# Binder substitutions at the surface of a DUF2254 domain-containing protein

The target was a DUF2254 domain-containing protein from *Pedobacter endophyticus*.

Target sequence: MWWPVWPETEGSLSPKYTNIHGGQNIDANYYYGFRQLMEVAVKALSPGINDPGTAILSLQVLGHLLKFRSEYYPKHAIVDRDNVSRIFVKERTFEEIFAECIYPIWDYGKHDRLLTMELHHILLLLWTQTTRPVFDKMLNEIRRSTMYQDIELGFKGT

Starting minibinder: MSKEEKKEKKKREIEERREEIAEDLRKRQKRFTKSIKKLMKKLKKKRKKAKKKGEKGEHRAENIEIIIRALKTIMSAFHGDIEEIIKQ

In silico complex, binder last:
């Protein structure tokens, strides 16, 4: 219910034109897309569905988009005609989007072997591209998890 | 240098900075579009394969369709944001 569909009927006077006033409508549109991907993954991991393959596919798409979001930088000062600094600050930071998308997927998927390994792999790839505290925190949390440790012990025990 | 000449020089410097930002944003927009189209192709292939596998595959194909729609939403928002910034 809260995960609204992008208004496809919006033509000339859509909320996009009001984004000029503060950029908030633009940030909300990014949000809807990222949250849709998170919701698909979480639903797929739910006990009633239990489809980790679909969850992993959505997670892989999220990883790809987070890589681009990490490189996107709209925060440069945009100076108006009187040389007064105007800073267009996106409403949500990369860290906020990452946490809102990735943490729920981990919470629902930490007991699944394939999901655990894929998320760890994606985070390592993101970490090698850009060092961010959120990556370190999440990698450490995964490595401390029961599933991850069980995987590591299984390799060593054979 | 006159007051008028200093004001004009400042305006030129601001415009040059805007053009540099606009060029960088167009470059990022092109990279993003190319990457998303490539990802979209892969998702459409997976959707087609999923449809061949009966009722469970149809359910998976429906979820892939939602993923494709989310990508279209993000791509549209990204292009709109870039175009608005460049216009300024």
């Amino acid at each position: 219910m809260w995960w609204p569909v992008w208004p496809e009927t919006e033509g000339s006077l859509s909320p996009k034109y009001t984004n000029i006033h503060g950029g908030q409508n633009i940030d909300a549109n990014y949000y809807y897309g990222f949250r849709q991907l998170m919701e698909v993954a979480v639903k797929a991991l739910s006990p009633g569905i239990n489809d980790p393959g679909t969850a992993i596919l959505s997670l892989q798409v999220l990883g790809h988009l987070l890589k681009f979001r990490s490189e996107y930088y709209p925060k440069h000062a945009i100076v108006d005609r009187d040389n007064v600094s105007r800073i267009f600050v996106k409403e949500r930071t990369f860290e906020e989007i990452f946490a809102e998308c990735i943490y729920p997927i981990w919470d629902y998927g930490k007991h699944d072997r394939l999901l655990t390994m894929e998320l760890h792999h994606i985070l390592l790839l993101l970490w090698t591209q850009t060092t961010r505290p959120v990556f370190d925190k999440m990698l450490n949390e995964i490595r401390r998890s029961t599933m991850y440790q069980d995987i590591e012990l299984g390799f060593k025990g054979t | 240098m006159s007051k008028e000449e200093k004001k004009e020089k400042k305006k030129r410097e601001i415009e040059e900075r805007r053009e540099e930002i606009a060029e960088d944003l167009r470059k990022r927009q092109k990279r993003f579009t190319k990457s998303i189209k490539k990802l979209m192709k892969k998702l459409k292939k997976k959707r087609k394969k999923a449809k061949k596998k009966g009722e469970k595959g149809e359910h998976r194909a429906e979820n892939i369709e939602i993923i494709i729609r989310a990508l279209k939403t993000i791509m549209s928002a990204f292009h709109g944001d870039i175009e608005e910034i460049i216009k300024q």

All structures and binding effects described here were predicted by computation, and none was measured.

## Contacts near target I78, L37 and Y72

The first mutant carried I14->E + I21->Y in binder helix 1, where I14 lay against target N83 and I21 grazed target A77. The pair was predicted to boost binding and became the parent sequence. E14 made no lasting contact and Y21 only brushed target I78, so the contacts did not explain the gain.

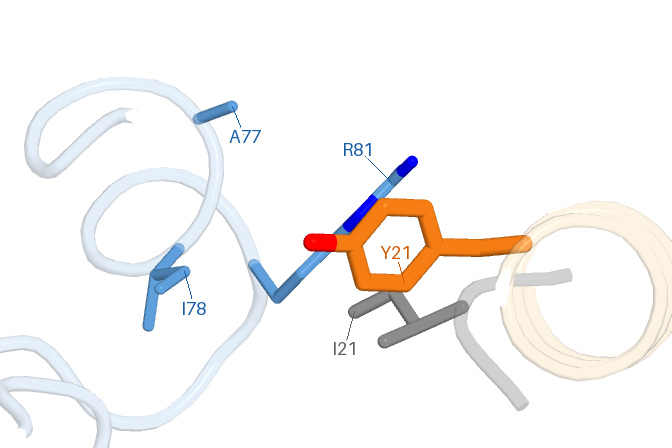
I21->Y near target A77, I78 and R81, with the old side chain in gray, the new one in orange and target residues in blue. Throughout, dashed lines are the polar contacts of just the one model drawn; the text counts only contacts that most of the models share.

In helix 2, R60->M + A70->E replaced an arginine hydrogen-bonded to target T54 and an alanine resting against target G33, Q36 and L37. Predicted binding diminished sharply. M60 lost the hydrogen bond, and E70 met only Q36 and L37. Either the missing bond or a charge beside the nonpolar L37 may have been responsible.

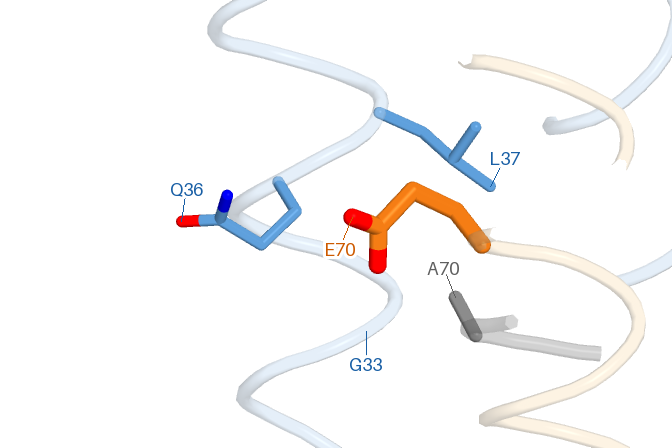
A70->E beside target G33, Q36 and L37.

R28->I removed a helix 1 arginine that touched target Y72 and donated a hydrogen bond to the backbone of target E71. This was predicted to diminish binding. The binder moved, and I28 still reached Y72 but could not form the bond, a likely cost in this parent sequence.

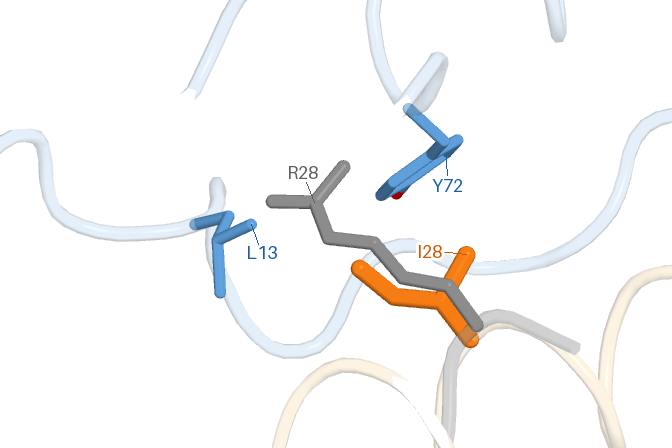
R28->I near target L13 and Y72, with the old binder superimposed on the new pose.

R28->M + R31->L changed the same arginine along with R31, which skimmed target F68. A large drop in binding was predicted. In the repositioned binder, M28 touched target F68, Y72, Y73 and P74, and L31 met Y72. The added nonpolar contact apparently did not make up for the lost backbone bond.

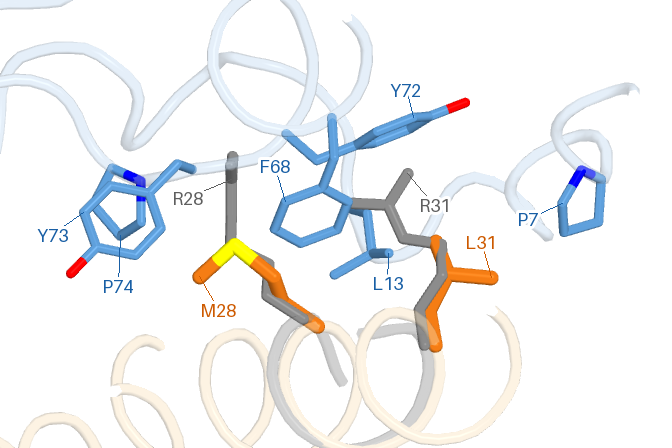
R28->M + R31->L among target F68, Y72, Y73 and P74, with the old binder superimposed on the new pose.

## The surface around target L65 and F68

I74->L altered a helix 2 residue seated among target Y30, G33, F34 and L65. The mutant was predicted to diminish binding. Leucine kept those neighbors, but the binder shifted, bringing its F78 against target Y30 and breaking a hydrogen bond from its D81 to target Y73. Since the two side chains are isomers, shape probably mattered here.

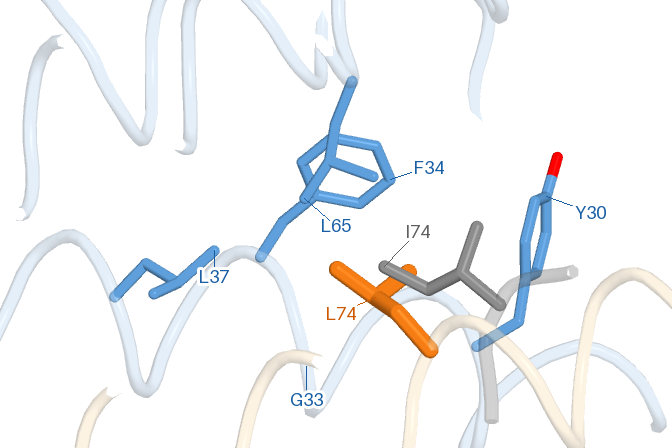
I74->L among target Y30, G33, F34 and L65.

S35->R + K46->M affected helix 1, where S35 hydrogen-bonded to target H64 and touched F68, and K46 lay along target L57. Predicted binding stayed about the same, and the parent sequence was retained. R35 gave up the serine's contacts and approached the like-charged target K67, while M46 preserved the L57 contact, presumably as the lysine's aliphatic stem had done.

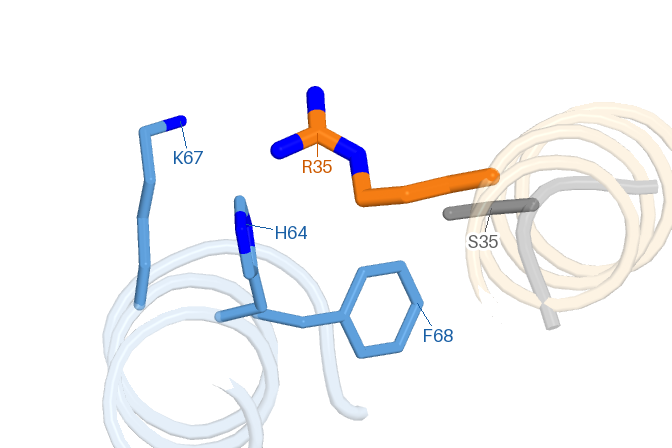
S35->R near target H64, K67 and F68.

A70->I + I74->M changed the alanine facing target G33, Q36 and L37 and the isoleucine facing target Y30, G33, F34 and L65. Together they were predicted to boost binding, and both entered the parent sequence. Each kept its neighbors as the binder resettled. Binder R31 gained a salt bridge to target E71, F32 reached target Y30 and R60 reached target G53, while I66 left target V40. A larger nonpolar residue at 70 and a flexible one at 74 may have fitted better, although their effects were not separated.

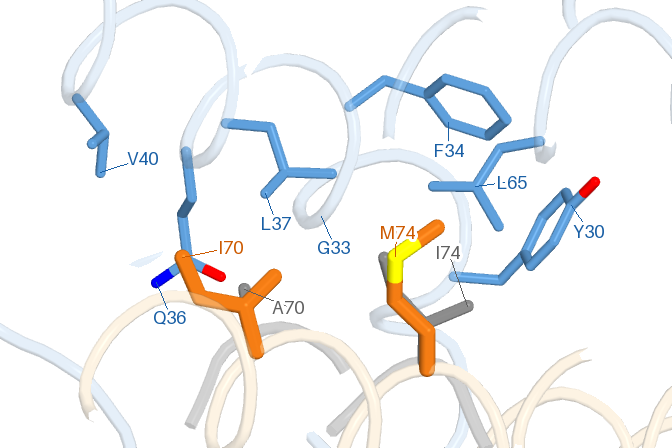
A70->I + I74->M against target Y30, G33, F34, Q36, L37 and L65.

R28->I was then made in this new parent sequence, where R28 touched target Y72 but no longer bonded to the E71 backbone. This time it was predicted to boost binding, and it was kept. The binder shifted and I28 settled against target F68, although binder R31 lost its salt bridge. With its hydrogen bond already gone, the arginine was probably cheaper to trade for a hydrophobic contact.

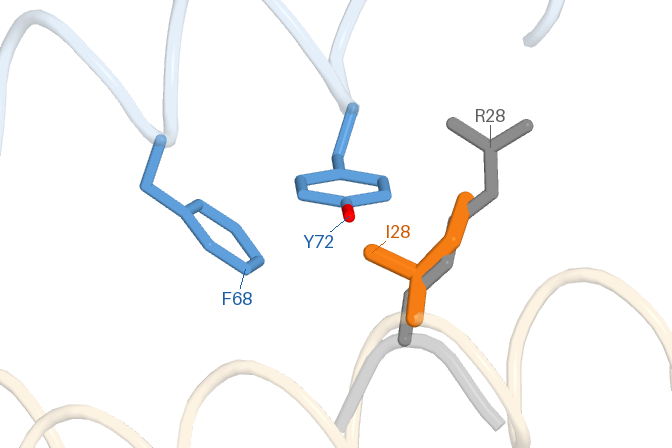
R28->I beside target F68 and Y72.

## Helix 2 against target V61, G33 and Y30

N63->L + L71->M replaced an asparagine next to target T54 and a leucine contacting target V61 and L65. The pair was predicted to diminish binding greatly. L63 added contacts with target V40 and A44, but M71 lost L65. As the binder moved, its F32 left target Y30, L43 left target V61, and R31 neared the like-charged target K67. Disturbed hydrophobic packing was a plausible cause.

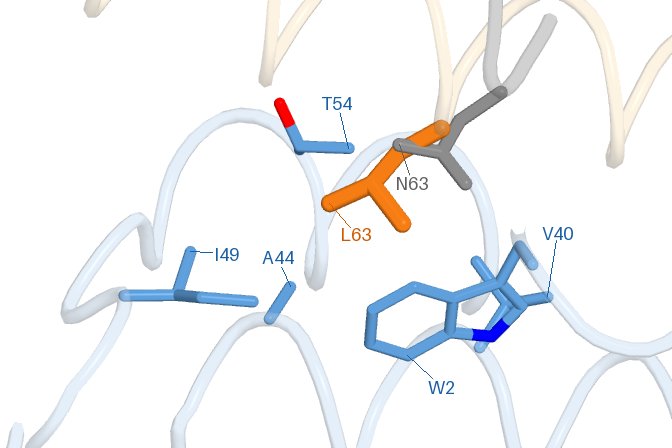
N63->L near target V40, A44, I49 and T54.

I70->N + E84->Y exchanged the isoleucine against target G33, Q36 and L37 and a glutamate with no stable target partner. Modelled binding fell steeply. In the altered pose, N70 hydrogen-bonded to the G33 backbone but lost L37, and Y84 only grazed target L13. Like the E70 mutant, this suggested that position 70 suited nonpolar side chains, though both included another substitution.

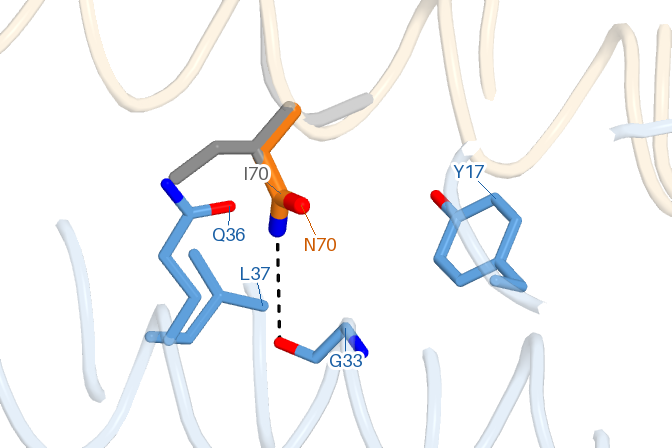
I70->N near target G33, Q36 and L37, with the old binder superimposed on the new pose.

Further along helix 2, A77->N + F78->Y changed an alanine touching target N29 and Y30 and a phenylalanine also touching Y30. These were predicted to diminish binding. The binder shifted, N77 kept only N29, and Y78 scarcely reached Y30. The more polar pair may have covered that aromatic ring less well.

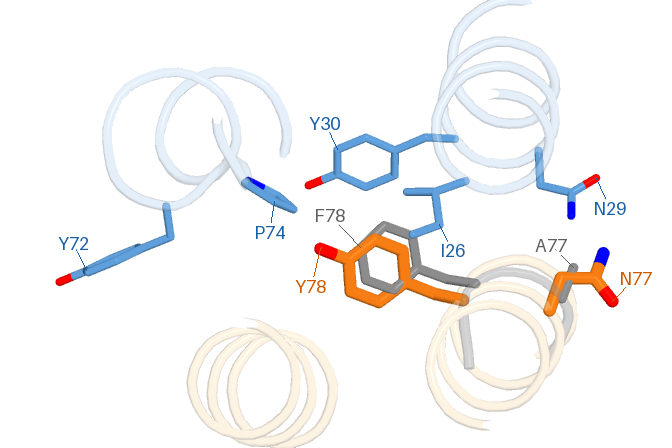
A77->N + F78->Y near target N29, Y30 and Y72, with the old binder superimposed on the new pose.

L25->I + L71->V replaced two leucines, one in helix 1 against target I78 and the other against target V61 and L65. The prediction was for greatly diminished binding. The binder moved, I25 met target Y72 instead, and V71 lost L65 and hardly reached V61. Valine was probably too short. Both mutants at 71 lost L65, but neither isolated that position.

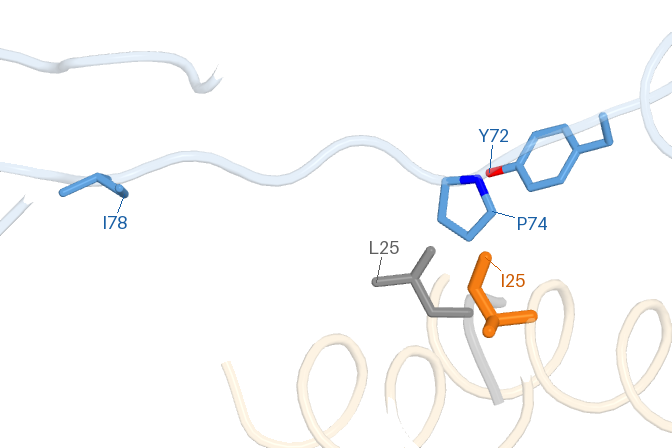
L25->I near target Y72, P74 and I78.

## Helix 1 from target I78 to H64

R31->L removed an arginine that lay against target F68 and Y72 and hydrogen-bonded to Y72. No appreciable change in binding was predicted, and the substitution was not kept. Leucine touched both rings, so the hydrogen bond appeared dispensable when nonpolar contact remained.

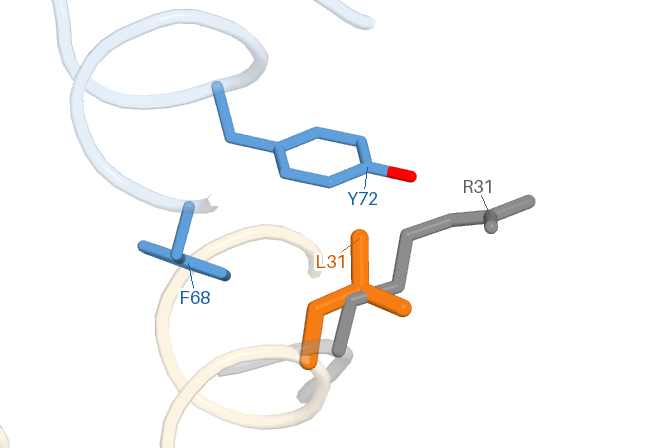
R31->L against target F68 and Y72.

R31->L + N63->D combined that substitution with a change to the helix 2 asparagine beside target T54. Predicted binding again held about level, and the parent sequence stood. Despite a shift of the binder, L31 retained both rings and D63 retained T54. The aspartate's closeness to the like-charged target D51 had no evident net cost.

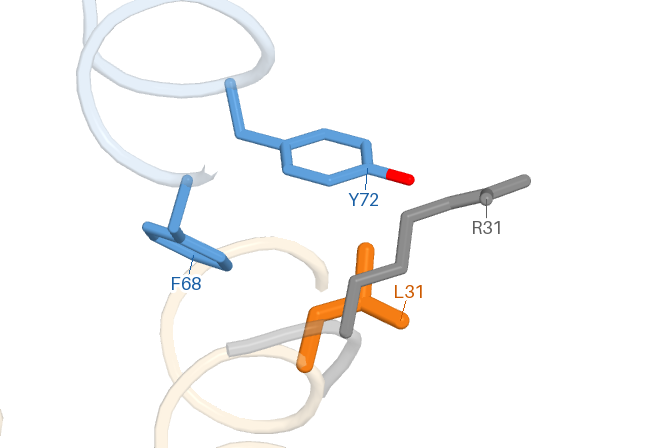
R31->L beside target F68 and Y72 in the double mutant.

Y21->F + A77->G trimmed a tyrosine that brushed target A77 and V79 and the binder alanine touching target N29 and Y30. Binding was predicted to remain much the same, and neither was adopted. The binder moved, and F21 lay against target I78 while G77 largely withdrew from its partners. A gain and a loss may have cancelled, or both may have been minor.

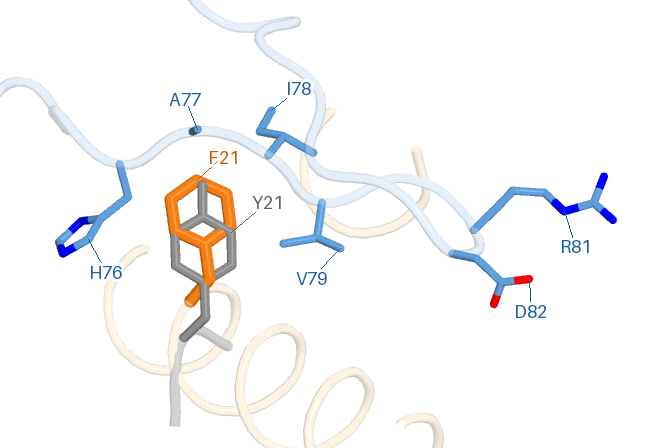
Y21->F near target A77, I78 and V79.

E19->K + S35->L changed two helix 1 residues that had no persistent target contact in this parent sequence. The mutant was predicted to diminish binding severely. K19 remained uninvolved, while L35 met target H64. The binder shifted, and its L39, L43 and K46 lost target H64, V61 and L57, respectively. Branched leucine may have wedged the helix away where flexible arginine had earlier been tolerated, but an effect of the charge reversal at 19 could not be excluded.

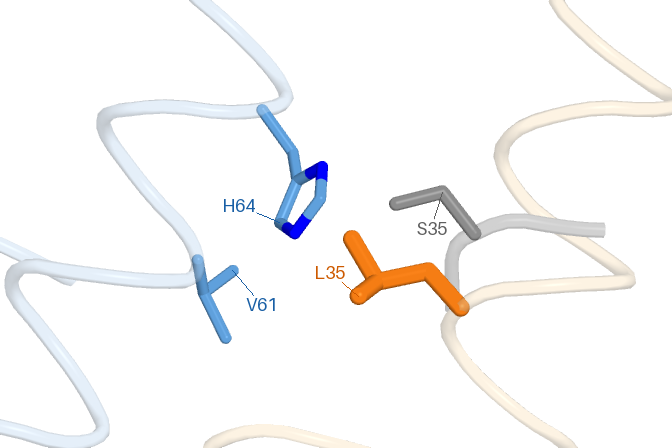
S35->L near target V61 and H64, with the old binder superimposed on the new pose.

## The interface as a whole

The best design carried I14->E + I21->Y + R28->I + A70->I + I74->M. It was predicted to bind far better than the starting minibinder, with a confidently modelled interface.

Final sequence: MSKEEKKEKKKREEEERREEYAEDLRKIQKRFTKSIKKLMKKLKKKRKKAKKKGEKGEHRAENIEIIIRILKTMMSAFHGDIEEIIKQ

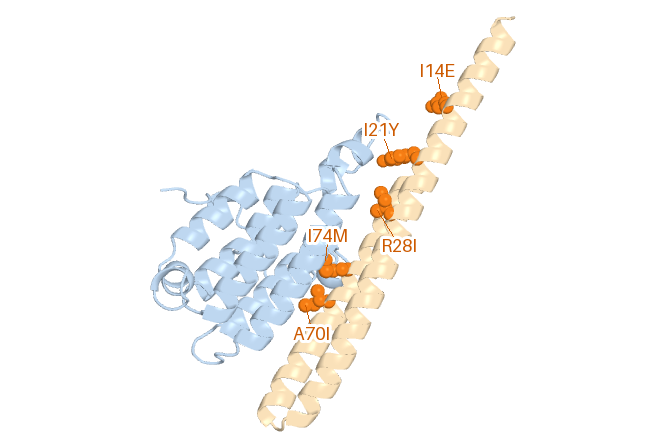
The final complex, with the target in pale blue, the binder in pale orange and side chains that differ from the start as orange spheres.

The predictions favored a largely hydrophobic face across both binder helices. In helix 2, I67 covered target L37, V40, S58 and V61, and leucine at 71 spanned target V61 and L65. Isoleucine at 70 paired with methionine at 74 suited the surface around target G33, while A77 and F78 covered target Y30. Binder R60 supplied a salt bridge to target D51 and a hydrogen bond to target T54.

In helix 1, F32, L39 and L43 contacted the stretch from target V61 to F68. Position 31 accepted arginine or leucine against target F68 and Y72, and position 28 favored isoleucine only in the parent sequence where arginine's backbone bond was already absent.

The predictions argued against leucine at 74 and, less certainly because the substitutions came in pairs, against polar residues at 70, more polar ones at 77 and 78, leucine at 35, and replacement of R60 or L71.